Replacements in a nanobody against a DUF1573 domain-containing protein

The target, a DUF1573 domain-containing protein from Flammeovirgaceae: MKIITKYILLFSLFLLTSLSHAQENEEDWQELSIQDGVEFVWMKTSSKISGNLNVVIKVKNTNPYKVFVAFEPTFICSEDKEENQPKEEIYLEADTEPSLHSFRVCTLENEPSVELKNLIIRKEN

The starting nanobody binder, numbered sequentially like the target: QVQLVESGGGSVQAGGSLRLSCAASGSISSFYLVGWFRQAPGKEREGVAALRTGSGSTYYANSVKGRFTVSLDNAKNTVYLQMNSLKPEDTALYYCAATKYITREPLDFILYQYWGQGTQVTVSA

A model of the two together, with the target as the first chain:
Amino acid sequence: MKIITKYILLFSLFLLTSLSHAQENEEDWQELSIQDGVEFVWMKTSSKISGNLNVVIKVKNTNPYKVFVAFEPTFICSEDKEENQPKEEIYLEADTEPSLHSFRVCTLENEPSVELKNLIIRKEN
Amino acid sequence: QVQLVESGGGSVQAGGSLRLSCAASGSISSFYLVGWFRQAPGKEREGVAALRTGSGSTYYANSVKGRFTVSLDNAKNTVYLQMNSLKPEDTALYYCAATKYITREPLDFILYQYWGQGTQVTVSA
């Protein structure tokens, strides 16, 4: 009885750790834009070693058809500082996994705001 | 539930070789990217090598290019990292990782969802 109970507790702890690890990033996303069946969300992460902030933009095609998506991400790190990034372009099939776009912008001391400039969403095929 | 388990770490003298293995509990072909990352004490986790499961395309950090080779054996559901001409700078905890997200940055650890526990590689002068 005690040996079986020990293994049950060990399996339970392992499952909780695995679930927590696997779901960690999915709950930090903030809404950015929803346009023409394409969903844009973003999150930030930071490194205390480098002092850099990383912003990740996730792009999900909810249309039943392929789309072309283009956007110019702009990050506002402080009142007077704007960090523009090169245009991102991607083709997203219907029912595909989202695309992730990562940017090393701002510093830990500056909470970014995120804007998408020159957004283009075009049905393909 | 996806589990990734690394093996093959150990100690070797500079100029030596090691082969790391990563066994996956689920189908490794269901991921977009699988890859190898490493972390030395006091440093950020960095991308070492990655493989796009669909196309077989491979990606390497500049510091390991020409010395390391990533490969996938679909039949064994295993990813390998062959490490040749090892240097003391290669000393680190090596992680296997996988992601279903589409990305153009295959060596960015932020974009990976599933992680193994790591295997230690130590290269002595």

All structures and outcomes here are model predictions, and none has been tested experimentally.

Is K100M/Y101F/I102T/R104V predicted to improve on the starting design? In the binder's CDR3 loop, K100 rests against target E97, Y101 against P98 and L100, and I102 against S99. I102 also forms backbone hydrogen bonds with target P98 and L100, while binder R104 makes a salt bridge to target E88.

Prediction: No, a large step backward. The candidate cannot be placed reliably on the target. Removing two positive charges while altering the packing may be too much, but no single replacement can be blamed.

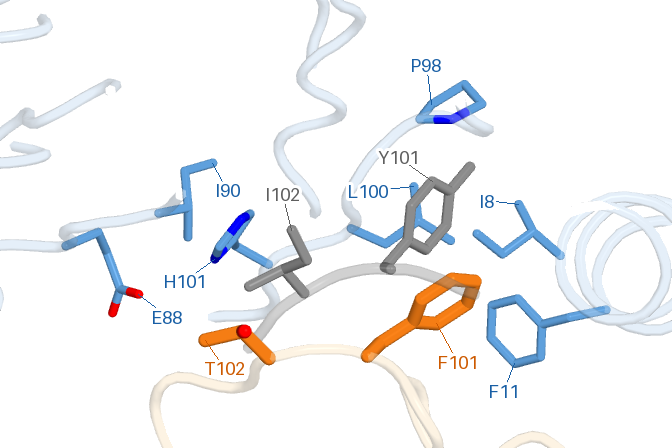
I102T and Y101F near target I90, P98 and L100, with old side chains gray, new ones orange and target residues blue. Each close-up shows one of several predicted models, with close polar atoms joined by dashes; only those that persist from model to model count as bonds in the text.

Does Y101N, replacing the binder's ring beside target P98 and L100, improve predicted recognition?

Prediction: No, recognition worsens sharply, and the pose becomes uncertain. Asparagine is small and polar, so in this design it probably cannot make up for tyrosine's broad contact with two nonpolar residues.

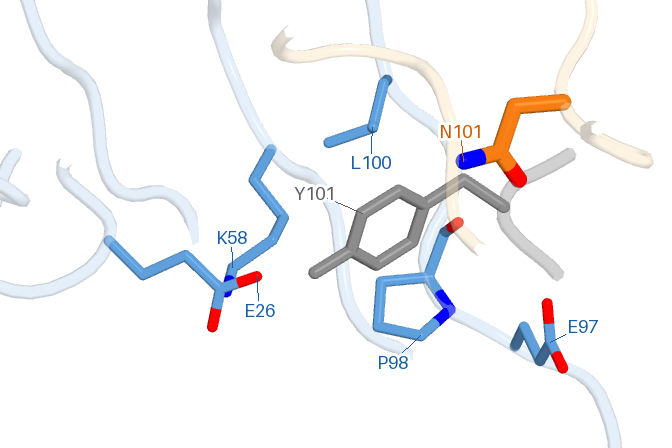
Y101N near target K58, P98 and L100.

Suppose K100P/Y101D/Y112S/Y114A were introduced into CDR3. Binder K100 touches target E97 and Y101 touches P98 and L100, while the other two tyrosines have no steady partner. What would happen to binding?

Prediction: It would probably weaken greatly. No dependable pose emerges. Proline restricts the backbone and aspartate brings charge to a nonpolar patch, though these possible costs cannot be separated from the other replacements.

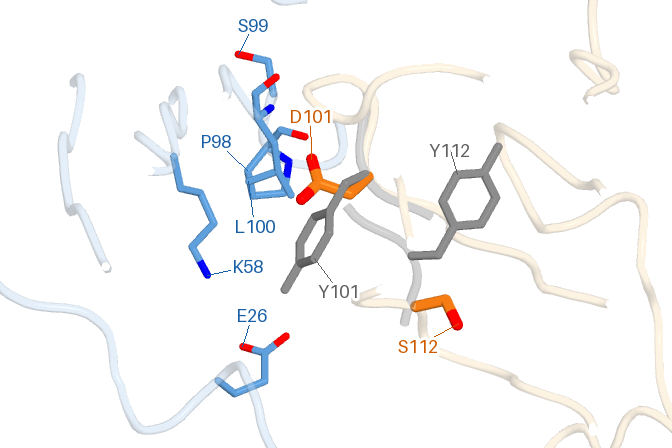
Y101D and Y112S, overlaid on the earlier design's pose, near target P98, S99 and L100.

Does T103Y leave predicted affinity intact? This CDR3 threonine only grazes target L100.

Prediction: No, affinity drops steeply, with no trustworthy placement. The small, branched threonine may help shape the loop in a way that a bulky ring does not.

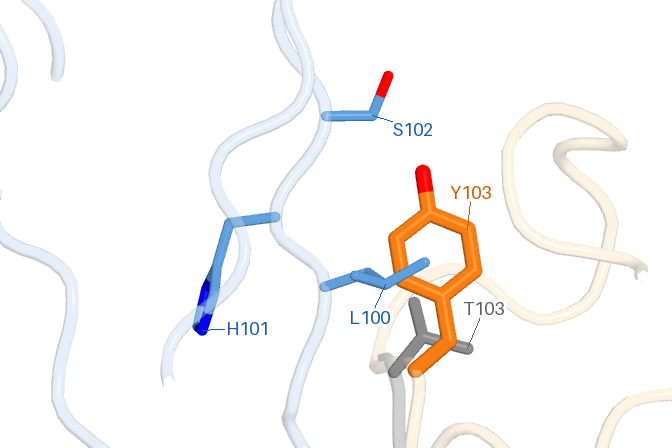
T103Y, overlaid on the earlier design's pose, near target L100, H101 and S102.

Is predicted binding enhanced by Q113R? This glutamine, late in CDR3, has no lasting contact with the target.

Prediction: Yes, greatly enhanced, and this becomes the best design so far. Binder R113 lies against target E24 and E27, forming a salt bridge with E27. The pose shifts, so that binder D108 gains a salt bridge to target R104 and binder I110 meets target S102 and R104. Arginine suits the acidic stretch, but the gain may owe more to this wider rearrangement than to its own bridge.

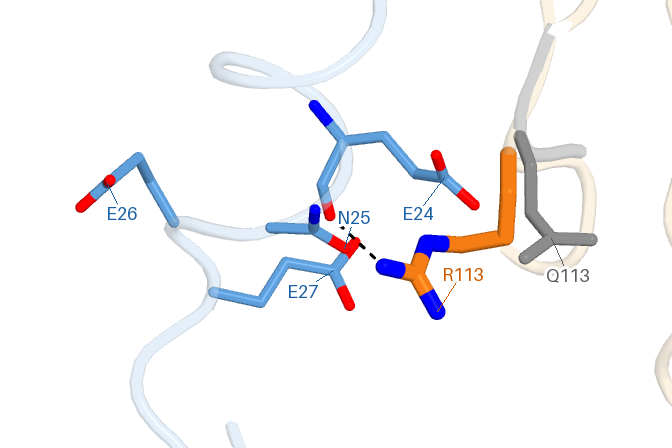
Q113R near target E24, E26 and E27.

What outcome is expected from T103L, relative to the best design so far? The binder's threonine still just brushes target L100.

Prediction: Likely much impaired. Leucine might seem a natural partner for another leucine, but the model finds no convincing pose, leaving no contacts to explain the loss.

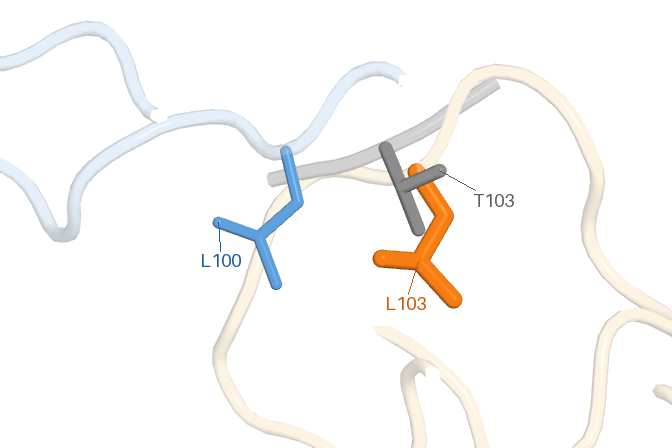
T103L beside target L100.

Would I102Y/T103Y/L111F/Y114R be a predicted improvement? Binder I102 touches target I90 and S99 and keeps its backbone bonds, while T103 grazes target L100. Binder L111 sits against target V56, L100 and S102, and Y114 hydrogen-bonds to E24.

Prediction: No, a major step backward, without a reliable pose. Three new rings may crowd the interface, and the group includes T103Y, which fared badly alone.

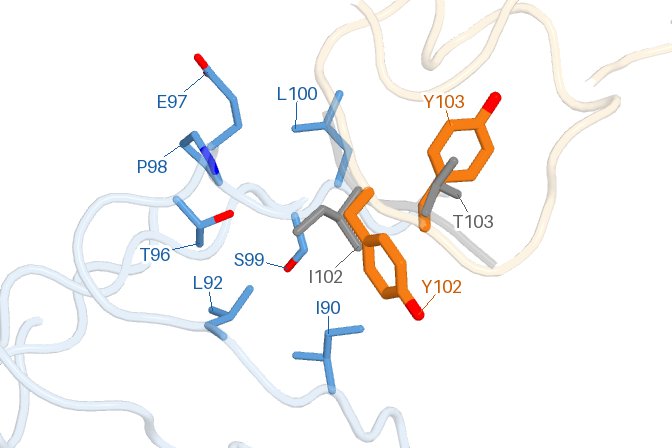
I102Y and T103Y, overlaid on the earlier design's pose, near target I90, S99 and L100.

Does E105K, a charge reversal at a CDR3 position with no steady target partner, improve predicted recognition?

Prediction: Yes, recognition improves, and E105K joins Q113R in the best design so far. Binder K105 hydrogen-bonds to the backbone of target S102. Lysine can donate a hydrogen bond to a backbone carbonyl, which glutamate ordinarily cannot, and this may explain the gain.

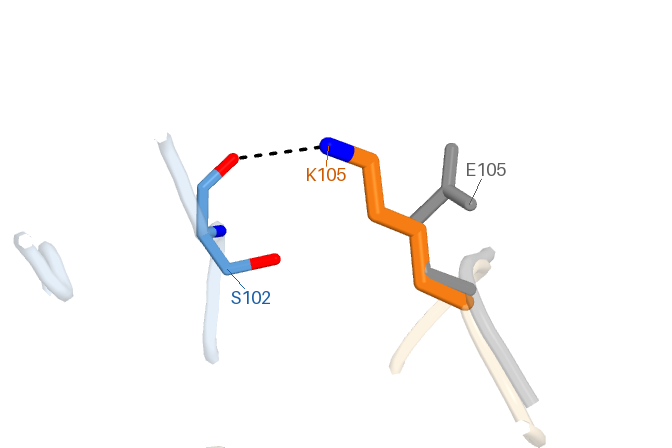
E105K beside target S102.

Suppose CDR3 received Y101A/K105R/F109H/I110N. Binder Y101 now touches target K58, P98 and L100, and K105 bonds to the S102 backbone. Binder F109 skims target N54 and R104, while I110 covers N54, V56, S102 and R104. How would binding respond?

Prediction: It would probably weaken severely. The binder's position becomes uncertain. Lost nonpolar surface at 101 and 110 is a plausible cause, though neither replacement is isolated.

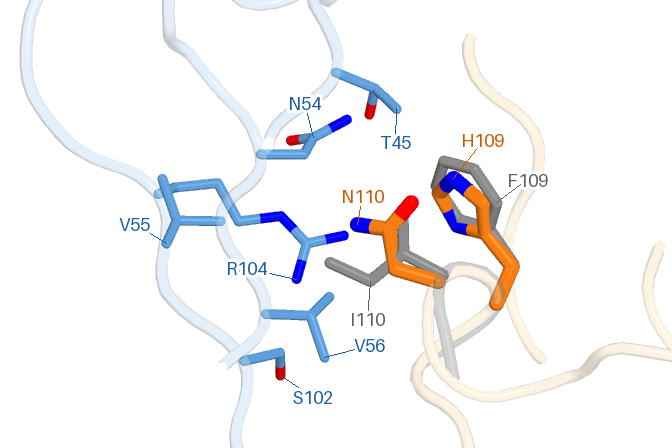
I110N and F109H, overlaid on the earlier design's pose, near target N54, V56, S102 and R104.

With K105 now present, does T103L leave predicted affinity intact? The binder's threonine again makes only a glancing contact with target L100.

Prediction: No, affinity falls a long way. Binder L103 does settle against target L100, but binder K100 loses its contact with target E97. The leucine may disturb the loop, so an added contact need not mean a better design.

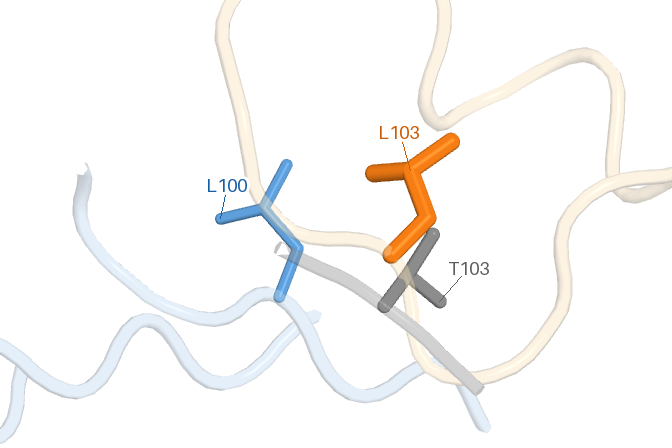
T103L beside target L100.

Does K100Q/R104W/D108W/L111M enhance predicted binding? In CDR3, K100 touches target E97, R104 skims E89 and I90, and L111 meets V56, L100 and S102. Binder D108 hydrogen-bonds to target S102 and pairs with target R104.

Prediction: No, strongly diminished, with no credible pose. Tryptophan at 108 cannot form the salt bridge, and two such large rings may fit poorly, but the individual costs are unknown.

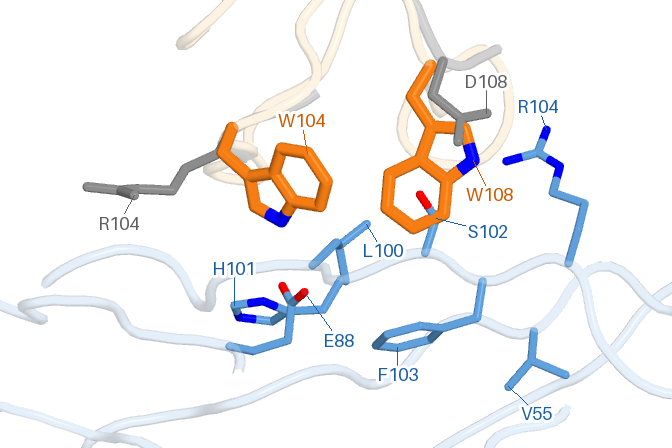
R104W and D108W, overlaid on the earlier design's pose, near target E88, S102 and R104.

What is the expected outcome of R104N/D108H/L111F/R113H? Binder R104 lightly touches target E89 and I90, and L111 rests on V56, L100 and S102. Binder D108 bonds to target S102 and R104, and binder R113 pairs with target E27.

Prediction: Likely far poorer than the best design so far. The model cannot settle on a placement. Mostly neutral histidines would give up both salt bridges, and phenylalanine may crowd leucine's site, so several causes are possible.

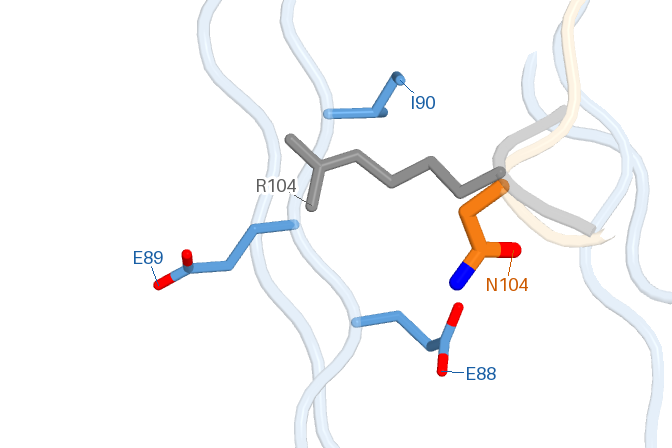
R104N, overlaid on the earlier design's pose, near target E88, E89 and I90.

Is S55D/S57N/T103L/Y114T predicted to be an improvement? Binder S55 and S57 in CDR2 and Y114 in CDR3 have no steady target contacts here, and T103 grazes target L100.

Prediction: Yes, an improvement, and all four replacements are carried forward. Binder L103 rests against target L100, while D55, N57 and T114 have no lasting partners. Since T103L alone was harmful twice, its companions may help the loop accommodate it, but the contacts do not show how.

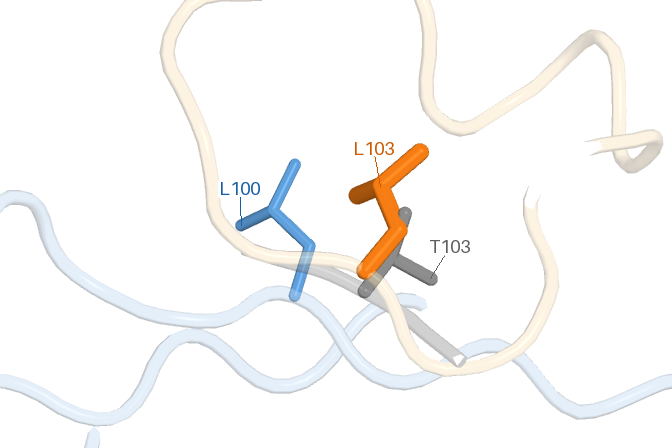
T103L beside target L100.

Does Y101N/R104N/I110V/R113S improve predicted recognition? Binder Y101 touches target K58, P98 and L100, while binder R104 bonds to the E89 backbone and leans on I90. Binder I110 covers target N54, V56, S102 and R104, and R113 pairs with E27.

Prediction: No, recognition is about the same, and the candidate is not kept. Binder N101 hydrogen-bonds to the target's P98 backbone and touches L100. Binder N104 meets target H101 and hydrogen-bonds to E88 and the backbones of L100 and S102. Meanwhile, binder V110 keeps only target N54, S113 has no steady partner, and I102 loses its contact with T96 and its bond to P98. The new hydrogen bonds may offset these losses, which could explain why Y101N is tolerated here.

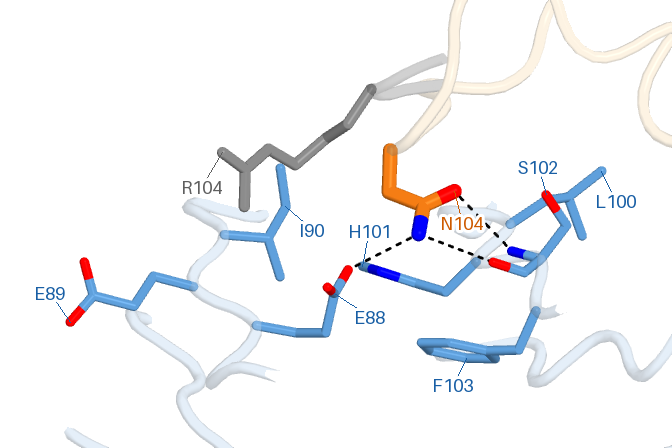
R104N near target E88, L100, H101 and S102.

Suppose Y101F alone were introduced, removing the hydroxyl from the binder's ring beside target K58, P98 and L100. What would happen to binding?

Prediction: It would probably weaken, so tyrosine stays. Phenylalanine touches the same three residues, and the contacts therefore do not explain the decline. A polar group may be useful near target K58.

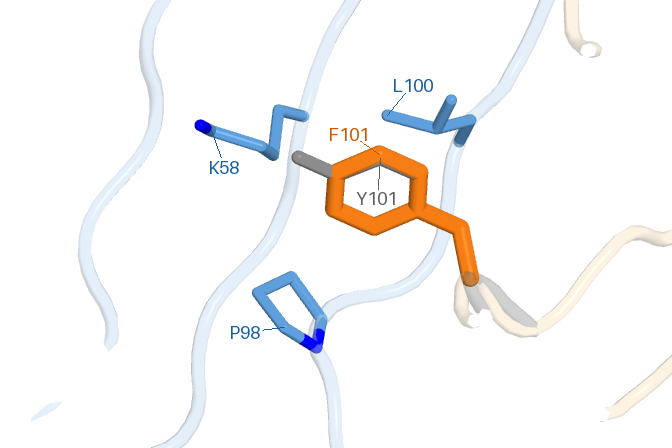
Y101F near target K58, P98 and L100.

Does R113E, reversing the binder's charge at its salt bridge with target E27, leave predicted affinity intact?

Prediction: Yes, affinity is roughly intact, and the best design so far stays unchanged. Binder E113 has no steady target contact. The bridge appears dispensable in this design, perhaps because the rest of CDR3 now holds the pose.

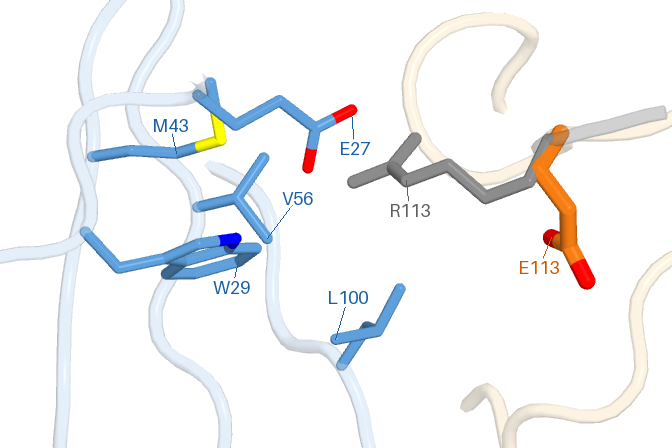
R113E near target E27 and W29.

The overall best carries S55D/S57N/T103L/E105K/Q113R/Y114T. It is predicted to be far better than the start, with a confidently modelled interface.

Its sequence: QVQLVESGGGSVQAGGSLRLSCAASGSISSFYLVGWFRQAPGKEREGVAALRTGDGNTYYANSVKGRFTVSLDNAKNTVYLQMNSLKPEDTALYYCAATKYILRKPLDFILYRTWGQGTQVTVSA

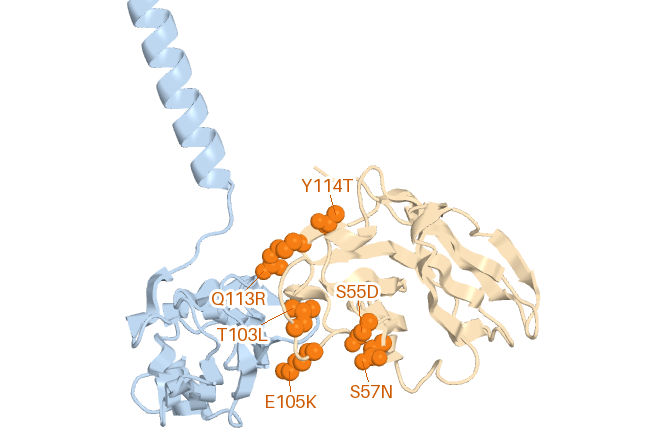
The final complex, with the target pale blue, the binder pale orange and side chains that differ from the start as orange spheres.

The predictions favor a CDR3 that lies along target residues P98 to S102, with binder I102 pairing backbone to backbone with P98 and L100. They favor tyrosine at binder 101 against target K58, P98 and L100, and lysine at 105 to reach the S102 backbone. The best design also keeps aliphatic I110 and L111 over target V56 and S102, and acidic D108 facing target R104. At the edges, binder K100 meets target E97, binder R104 meets E89 and I90, and framework E44 meets S47 and I49. These retained residues were never replaced singly, so their individual importance is less certain.

Arginine at binder 113 is favored over the original glutamine, although its salt bridge later appears optional. Leucine at 103 is favored only alongside its accompanying replacements. The predictions discourage tyrosine at 103, lone replacements of Y101, and groups of replacements that add several bulky rings or remove the pairing of binder D108 with target R104.